Client: The target is a GIY-YIG domain-containing protein from an uncultured Caudovirales phage.

Target sequence: MKRKLAGIYKIEHSSGYYYIGMSVSIFERWQSHYTSIKINKHSSTEFMNLWNSTKPYEWTFSIIESISITEYKKVSQLKGKELEKGFRQLLLRTERNHMSQHSITWSLNKDKKYFS

Starting nanobody, numbered sequentially along the chain: QVQLQESGGGLVQAGGSLRLSCAASGRFLDHLNMGWFRQAPGKEREFVTAISWDGDSTNYADSVKGRFTISRDNAKNTAYLQMNSLKPEDTAVYYCAGTFSDSYNRLADFGYWGQGTQVTVSS

Consultant: All structures and binding effects here are computed predictions, not measurements.

Client: Does the nanobody mutant Phe100→Leu outperform the starting design at binding?

Consultant: No, it is predicted to underperform. Phe100, in the binder's CDR3 loop, rests against the target's Val75 and Ser76. With leucine, no reliable pose emerges. Both side chains are hydrophobic, so the ring's size or flat shape may matter. The starting design remains the baseline.

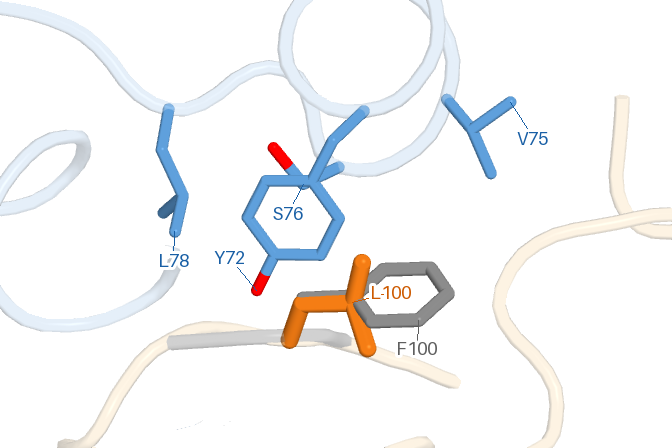
Phe100→Leu overlaid on the baseline pose, with the old side chain gray, the new one orange, and target Tyr72, Val75, Ser76 and Leu78 blue. The close-ups each come from a single predicted structure, whose polar contacts are dashed; the text goes by what most predictions agree on, which may be fewer bonds.

Client: Is Phe28→His expected to enhance or reduce affinity?

Consultant: It is expected to reduce it. Phe28, in CDR1, packs against the target's Glu71, Tyr72, Val75 and Leu90, all in helices. The mutant cannot be placed confidently; histidine's smaller, polar ring probably suits this largely hydrophobic patch less well.

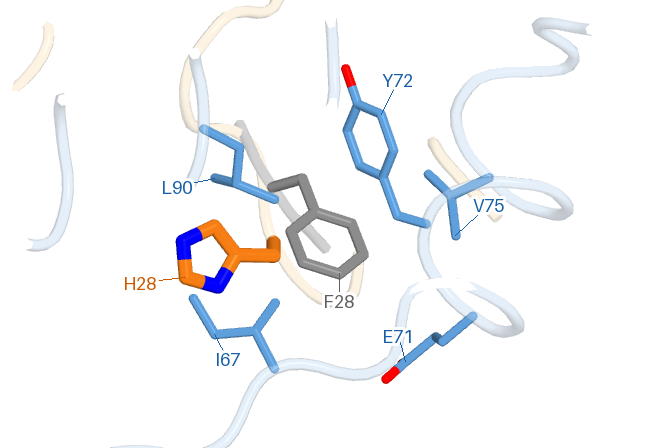
Phe28→His overlaid on the baseline pose, near target Glu71, Tyr72, Val75 and Leu90.

Client: Is Asp102→Phe together with Gly111→Asn an upgrade?

Consultant: Yes, a predicted upgrade, and both CDR3 replacements enter the baseline. Asp102 forms a salt bridge with target Lys85 but sits near the like-charged Glu82. Phenylalanine gives up the bridge, removes that likely repulsion, and packs against target Lys85 and Gly86.

Where Gly111 only grazes target Gln77, asparagine lies against it and makes a hydrogen bond. Elsewhere, binder His31 loses its hydrogen bond to target Arg93. The replacements arrive together, so neither can take sole credit.

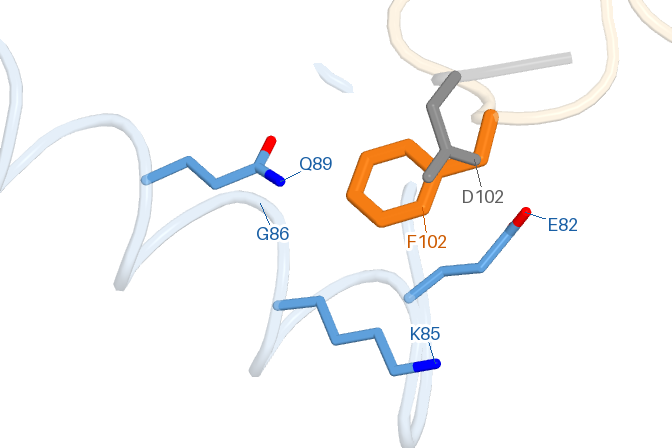
Asp102→Phe beside target Glu82, Lys85, Gly86 and Gln89.

Client: What's Phe102→Trp with Tyr112→Ile likely to do to binding?

Consultant: Diminish it, according to the prediction. Tryptophan touches target Glu82 and Lys85 but leaves Gly86. In CDR3, Tyr112 hydrogen-bonds to the backbone of target Val75, whereas isoleucine makes no lasting contact. Binder Asn111 also stops packing against target Gln77. Either replacement could be responsible.

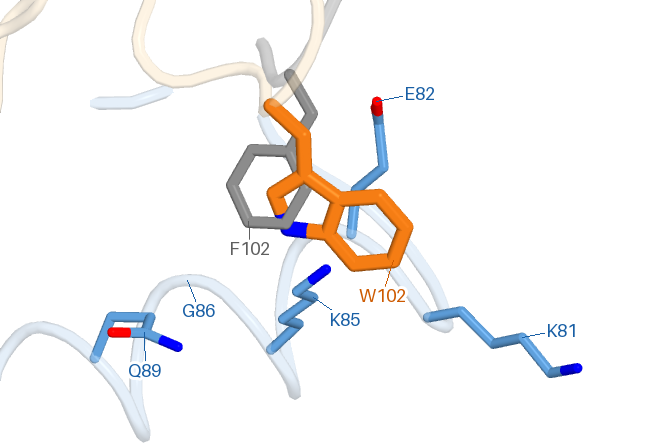
Phe102→Trp beside target Glu82, Lys85, Gly86 and Gln89.

Client: Can Asn111→Leu with Tyr112→Ile be regarded as beneficial for engaging the target?

Consultant: No, the pair is predicted to be highly detrimental, and its pose is uncertain. Neither aliphatic side chain can supply the baseline's hydrogen bonds to target Gln77 and the Val75 backbone. That may contribute, though the effects cannot be separated.

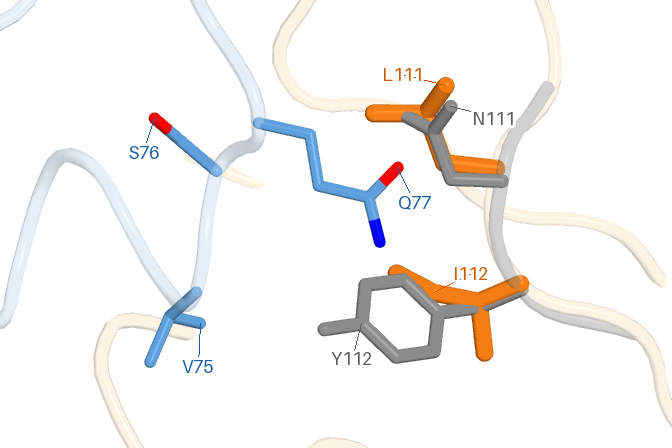
Asn111→Leu and Tyr112→Ile overlaid on the baseline pose, near target Val75, Ser76 and Gln77.

Client: Does the His31→Tyr mutant bind better than the baseline?

Consultant: No, it is modelled as underperforming. His31, in CDR1, lies against the target's Gln89, Leu90 and Arg93. Tyrosine yields no dependable pose, perhaps because there is too little room beside this helix for a longer side chain.

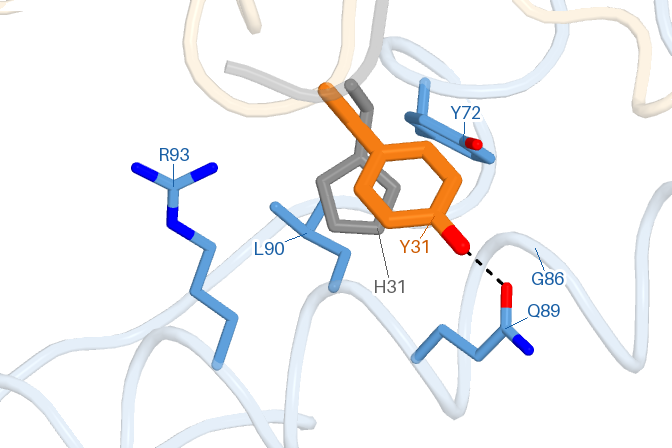
His31→Tyr beside target Gln89, Leu90 and Arg93.

Client: Should we expect Ser101→Arg to raise or lower affinity?

Consultant: It is expected to raise it, and Arg101 joins the baseline. Serine at this CDR3 position scarcely reaches target Leu78 and Glu82. Arginine packs against both and forms a salt bridge with Glu82. Its length and positive charge seem well matched to a hydrophobic residue next to an acidic one.

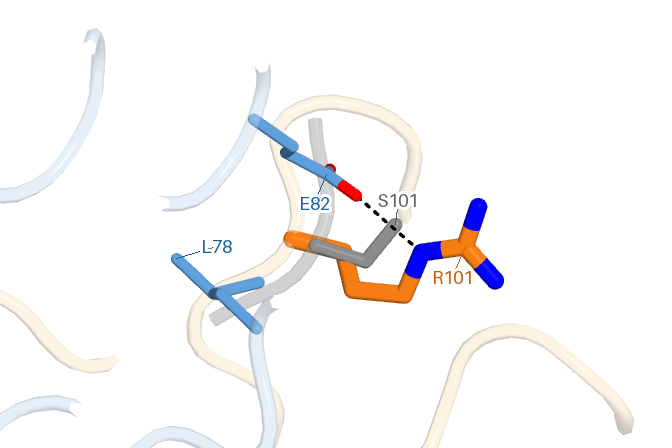
Ser101→Arg beside target Leu78 and Glu82.

Client: Is Tyr112→Phe an upgrade?

Consultant: No, more of a sidegrade in the predictions, so tyrosine stays. Removing the hydroxyl removes the hydrogen bond to target Val75, and the ring settles against target Gln77. Binder Asn111 loses its packing there, while binder Arg27 gains contact with Val75. The hydrogen bond appears dispensable when the ring remains.

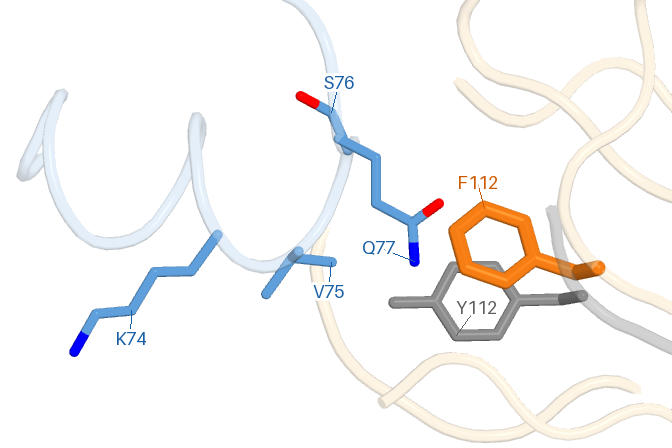
Tyr112→Phe beside target Lys74, Val75, Ser76 and Gln77.

Client: What are Arg27→Gln and Phe28→Ser together likely to do to binding?

Consultant: They are predicted to diminish it greatly. In CDR1, Arg27 forms a salt bridge with target Glu71, and Phe28 covers the patch around target Tyr72, Val75 and Leu90. The mutant has no convincing pose. Losing the charge, the ring or both could explain that.

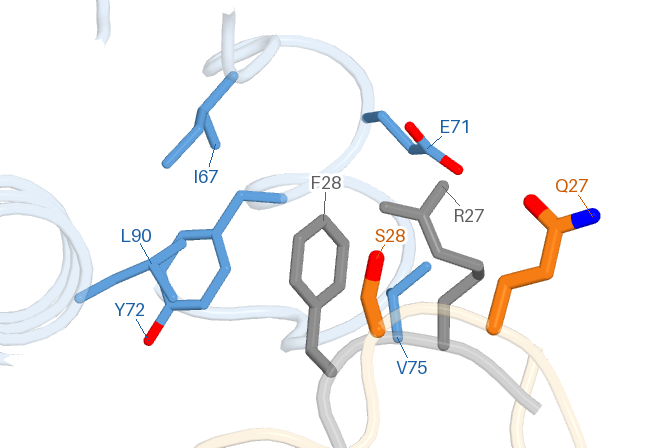
Arg27→Gln and Phe28→Ser overlaid on the baseline pose, near target Glu71, Tyr72, Val75 and Leu90.

Client: Can Phe28→Leu be considered beneficial?

Consultant: No, its computed effect is detrimental. Leucine keeps contact with target Glu71 and Tyr72 but no longer reaches Val75 or Leu90. Binder Asp30 picks up contact with Leu90, while Arg101 loses its salt bridge to target Glu82. Spanning this patch apparently takes a broad ring as well as hydrophobicity.

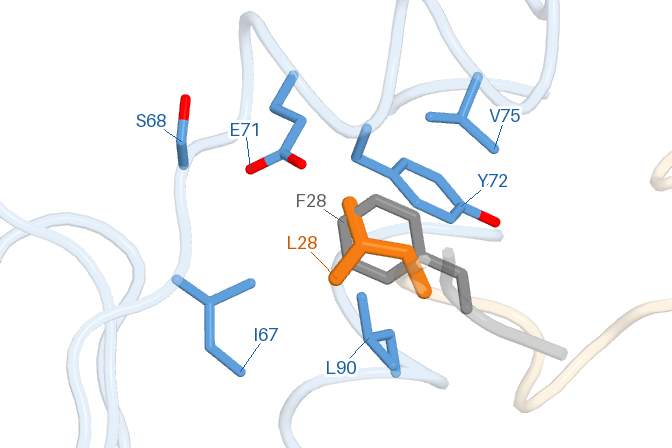
Phe28→Leu beside target Glu71, Tyr72, Val75 and Leu90.

Client: Does Arg27→Glu outperform the baseline?

Consultant: No, it is predicted to underperform by a wide margin. The replacement reverses the charge that pairs with target Glu71. No trustworthy pose results, but attraction turning into repulsion is a plausible cause.

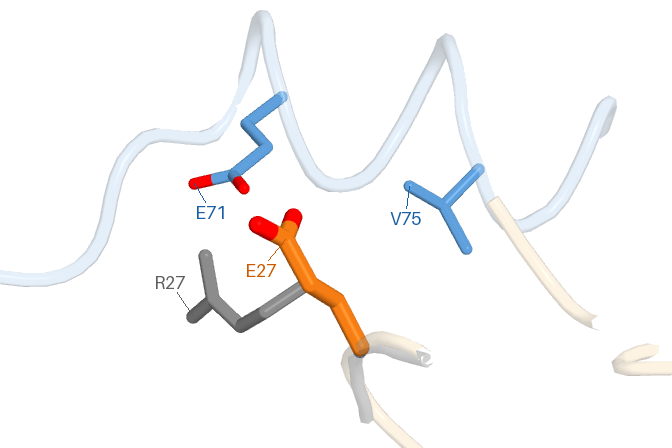
Arg27→Glu overlaid on the baseline pose, near target Glu71 and Val75.

Client: Is His31→Trp expected to be affinity-enhancing or affinity-reducing?

Consultant: Expected to be strongly reducing. In the current baseline, His31 touches target Leu90 and Arg93 and again hydrogen-bonds to Arg93. With tryptophan, the binder's placement is unresolved. Taken with tyrosine, this suggests that extra bulk is poorly tolerated here.

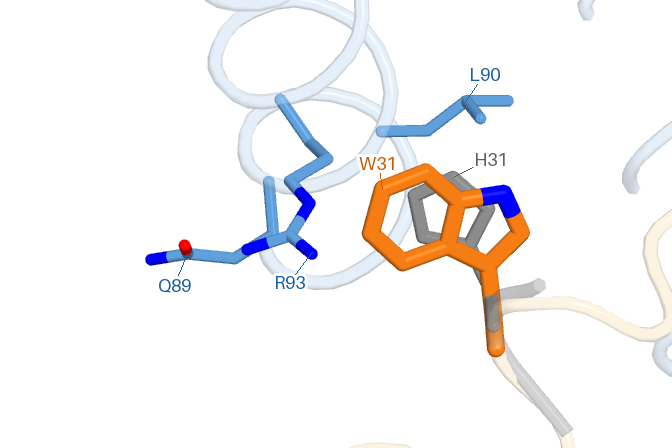
His31→Trp beside target Gln89, Leu90 and Arg93.

Client: Would Phe102→Ile be an upgrade?

Consultant: No, a predicted downgrade. The backbone hydrogen bond to target Glu82 survives, but the ring's packing against Lys85, Gly86 and Gln89 disappears. Glycine leaves an exposed stretch of helix, which a flat ring probably covers better than a short, branched side chain.

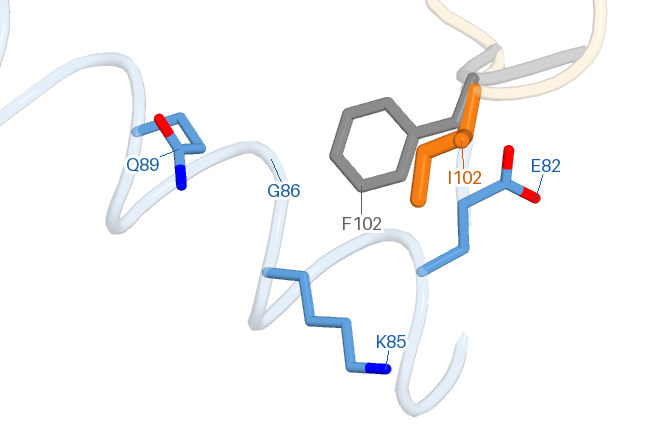
Phe102→Ile beside target Glu82, Lys85, Gly86 and Gln89.

Client: What's His31→Gly likely to do to binding?

Consultant: It is predicted to enhance it greatly, and Gly31 enters the baseline. Histidine's packing against target Leu90 and Arg93 goes, as does its hydrogen bond, leaving only a faint touch on Arg93. The contacts do not explain the gain. Glycine may relieve crowding or let CDR1 bend more favorably, which would fit the setbacks with larger rings.

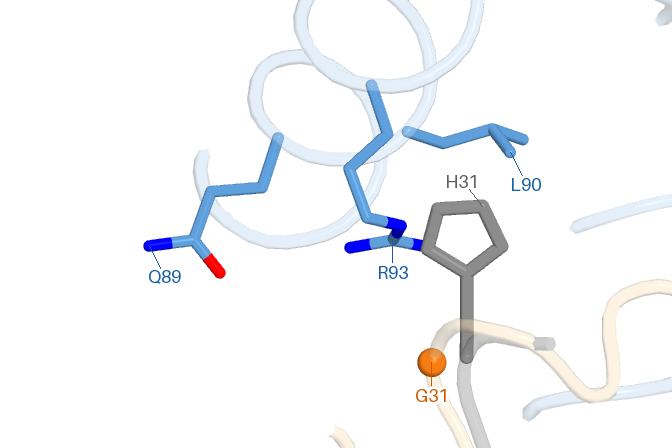
His31→Gly beside target Gln89, Leu90 and Arg93.

Client: Can Arg101→Asp be regarded as helpful for engaging the target?

Consultant: No, it is modelled as very detrimental, with no well-defined pose. Aspartate lacks the reach that lets arginine lie against target Leu78 and Glu82, and it would presumably repel Glu82 instead of forming a salt bridge.

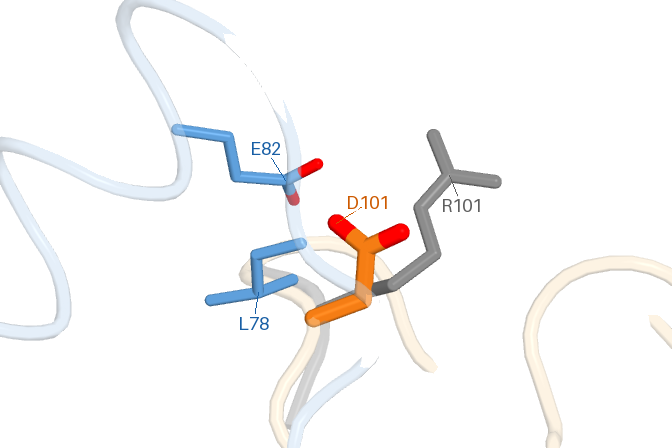
Arg101→Asp overlaid on the baseline pose, near target Leu78 and Glu82.

Client: Does Arg27→Gln on its own outperform the baseline?

Consultant: No, its predicted binding falls far short. Glutamine touches target Val75, but the salt bridge to Glu71 is gone. Binder Arg101 also loses its bridge to target Glu82, although binder Asp30 gains a hydrogen bond to target Asn97. With neutral and acidic replacements both faring badly, the positive charge itself seems important.

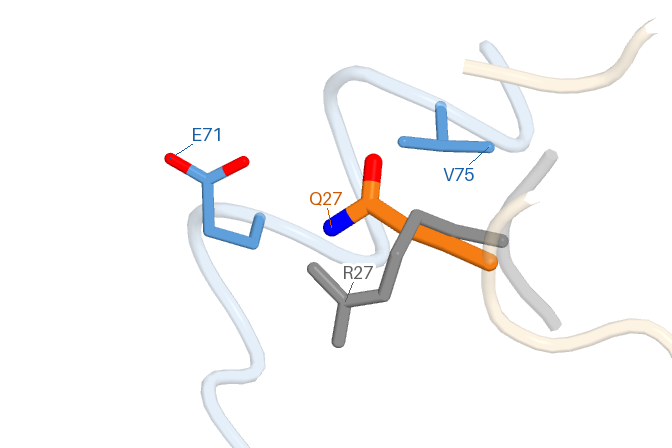
Arg27→Gln beside target Glu71 and Val75.

Client: Is Ser103→Arg expected to enhance or reduce affinity?

Consultant: It is expected to do neither, so serine stays. This CDR3 residue just brushes target Glu82, and arginine finds no stable partner. A positive charge near an acidic residue probably helps only if the side chain can point toward it.

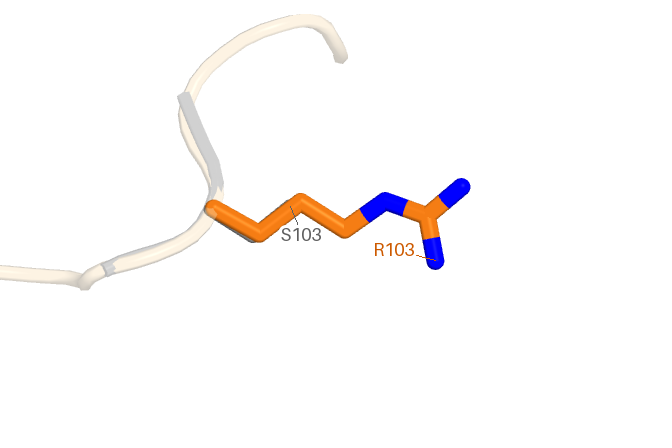
Ser103→Arg, with no target residue near enough to be drawn.

Client: Is Phe102→Leu an upgrade?

Consultant: No, a large predicted downgrade. Leucine keeps the backbone hydrogen bond to target Glu82 and the packing against Glu82 and Lys85, but misses Gly86 and Gln89. Binder Asn111 also loses its packing against target Gln77. New contacts, from binder Asp30 to target Asn97 and from binder Trp53 and Asn74 to target Arg93, apparently do not compensate. As with isoleucine, poorer coverage of the helix is a likely cause.

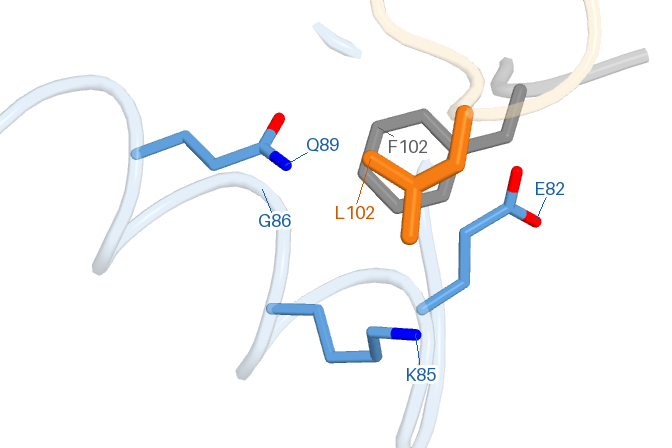
Phe102→Leu beside target Glu82, Lys85, Gly86 and Gln89.

Client: What's Phe100→Arg likely to do to binding?

Consultant: Diminish it sharply, by prediction. Phe100 now nestles against target Val75, Ser76 and Leu78, while the mutant has no credible pose. Burying a charge against this uncharged, mostly hydrophobic surface is probably costly.

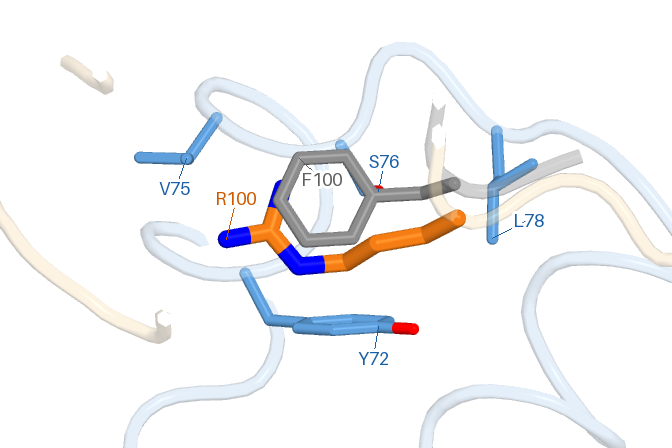
Phe100→Arg overlaid on the baseline pose, near target Tyr72, Val75, Ser76 and Leu78.

Client: Which design comes out best overall?

Consultant: The one carrying His31→Gly, Ser101→Arg, Asp102→Phe and Gly111→Asn. It is predicted to bind far better than the start, and its interface is modelled with confidence.

Final sequence: QVQLQESGGGLVQAGGSLRLSCAASGRFLDGLNMGWFRQAPGKEREFVTAISWDGDSTNYADSVKGRFTISRDNAKNTAYLQMNSLKPEDTAVYYCAGTFRFSYNRLADFNYWGQGTQVTVSS

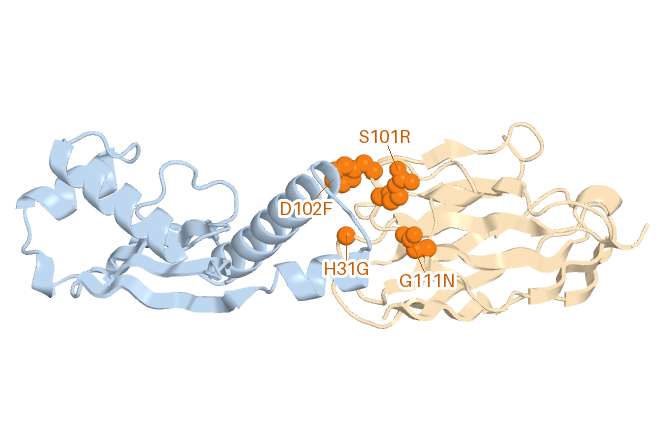
The final complex, with the target pale blue, the binder pale orange and side chains that differ from the start as orange spheres.

Client: So what does this target want from a binder?

Consultant: The predictions favor phenylalanine rings against its helices, supported by well-placed positive charges. Binder Phe28 covers target Glu71, Tyr72, Val75 and Leu90; Phe100 covers target Val75, Ser76 and Leu78; and Phe102 lies along target Glu82, Lys85, Gly86 and Gln89. Binder Arg27 and Arg101 pair with target Glu71 and Glu82, respectively.

At binder position 31 they favor glycine, and in the final design binder Asp30 and Trp53 engage target Arg93, through a salt bridge and packing. Binder Asn111 hydrogen-bonds to target Gln77, though its own contribution is never isolated, and position 112 accepts tyrosine or phenylalanine.

On the binder, the predictions argue against swapping those key phenylalanines for aliphatic side chains, or placing histidine at 28 or arginine at 100. They also disfavor larger rings at 31, losing the positive charge at 27, and putting an acidic residue opposite either of those target glutamates.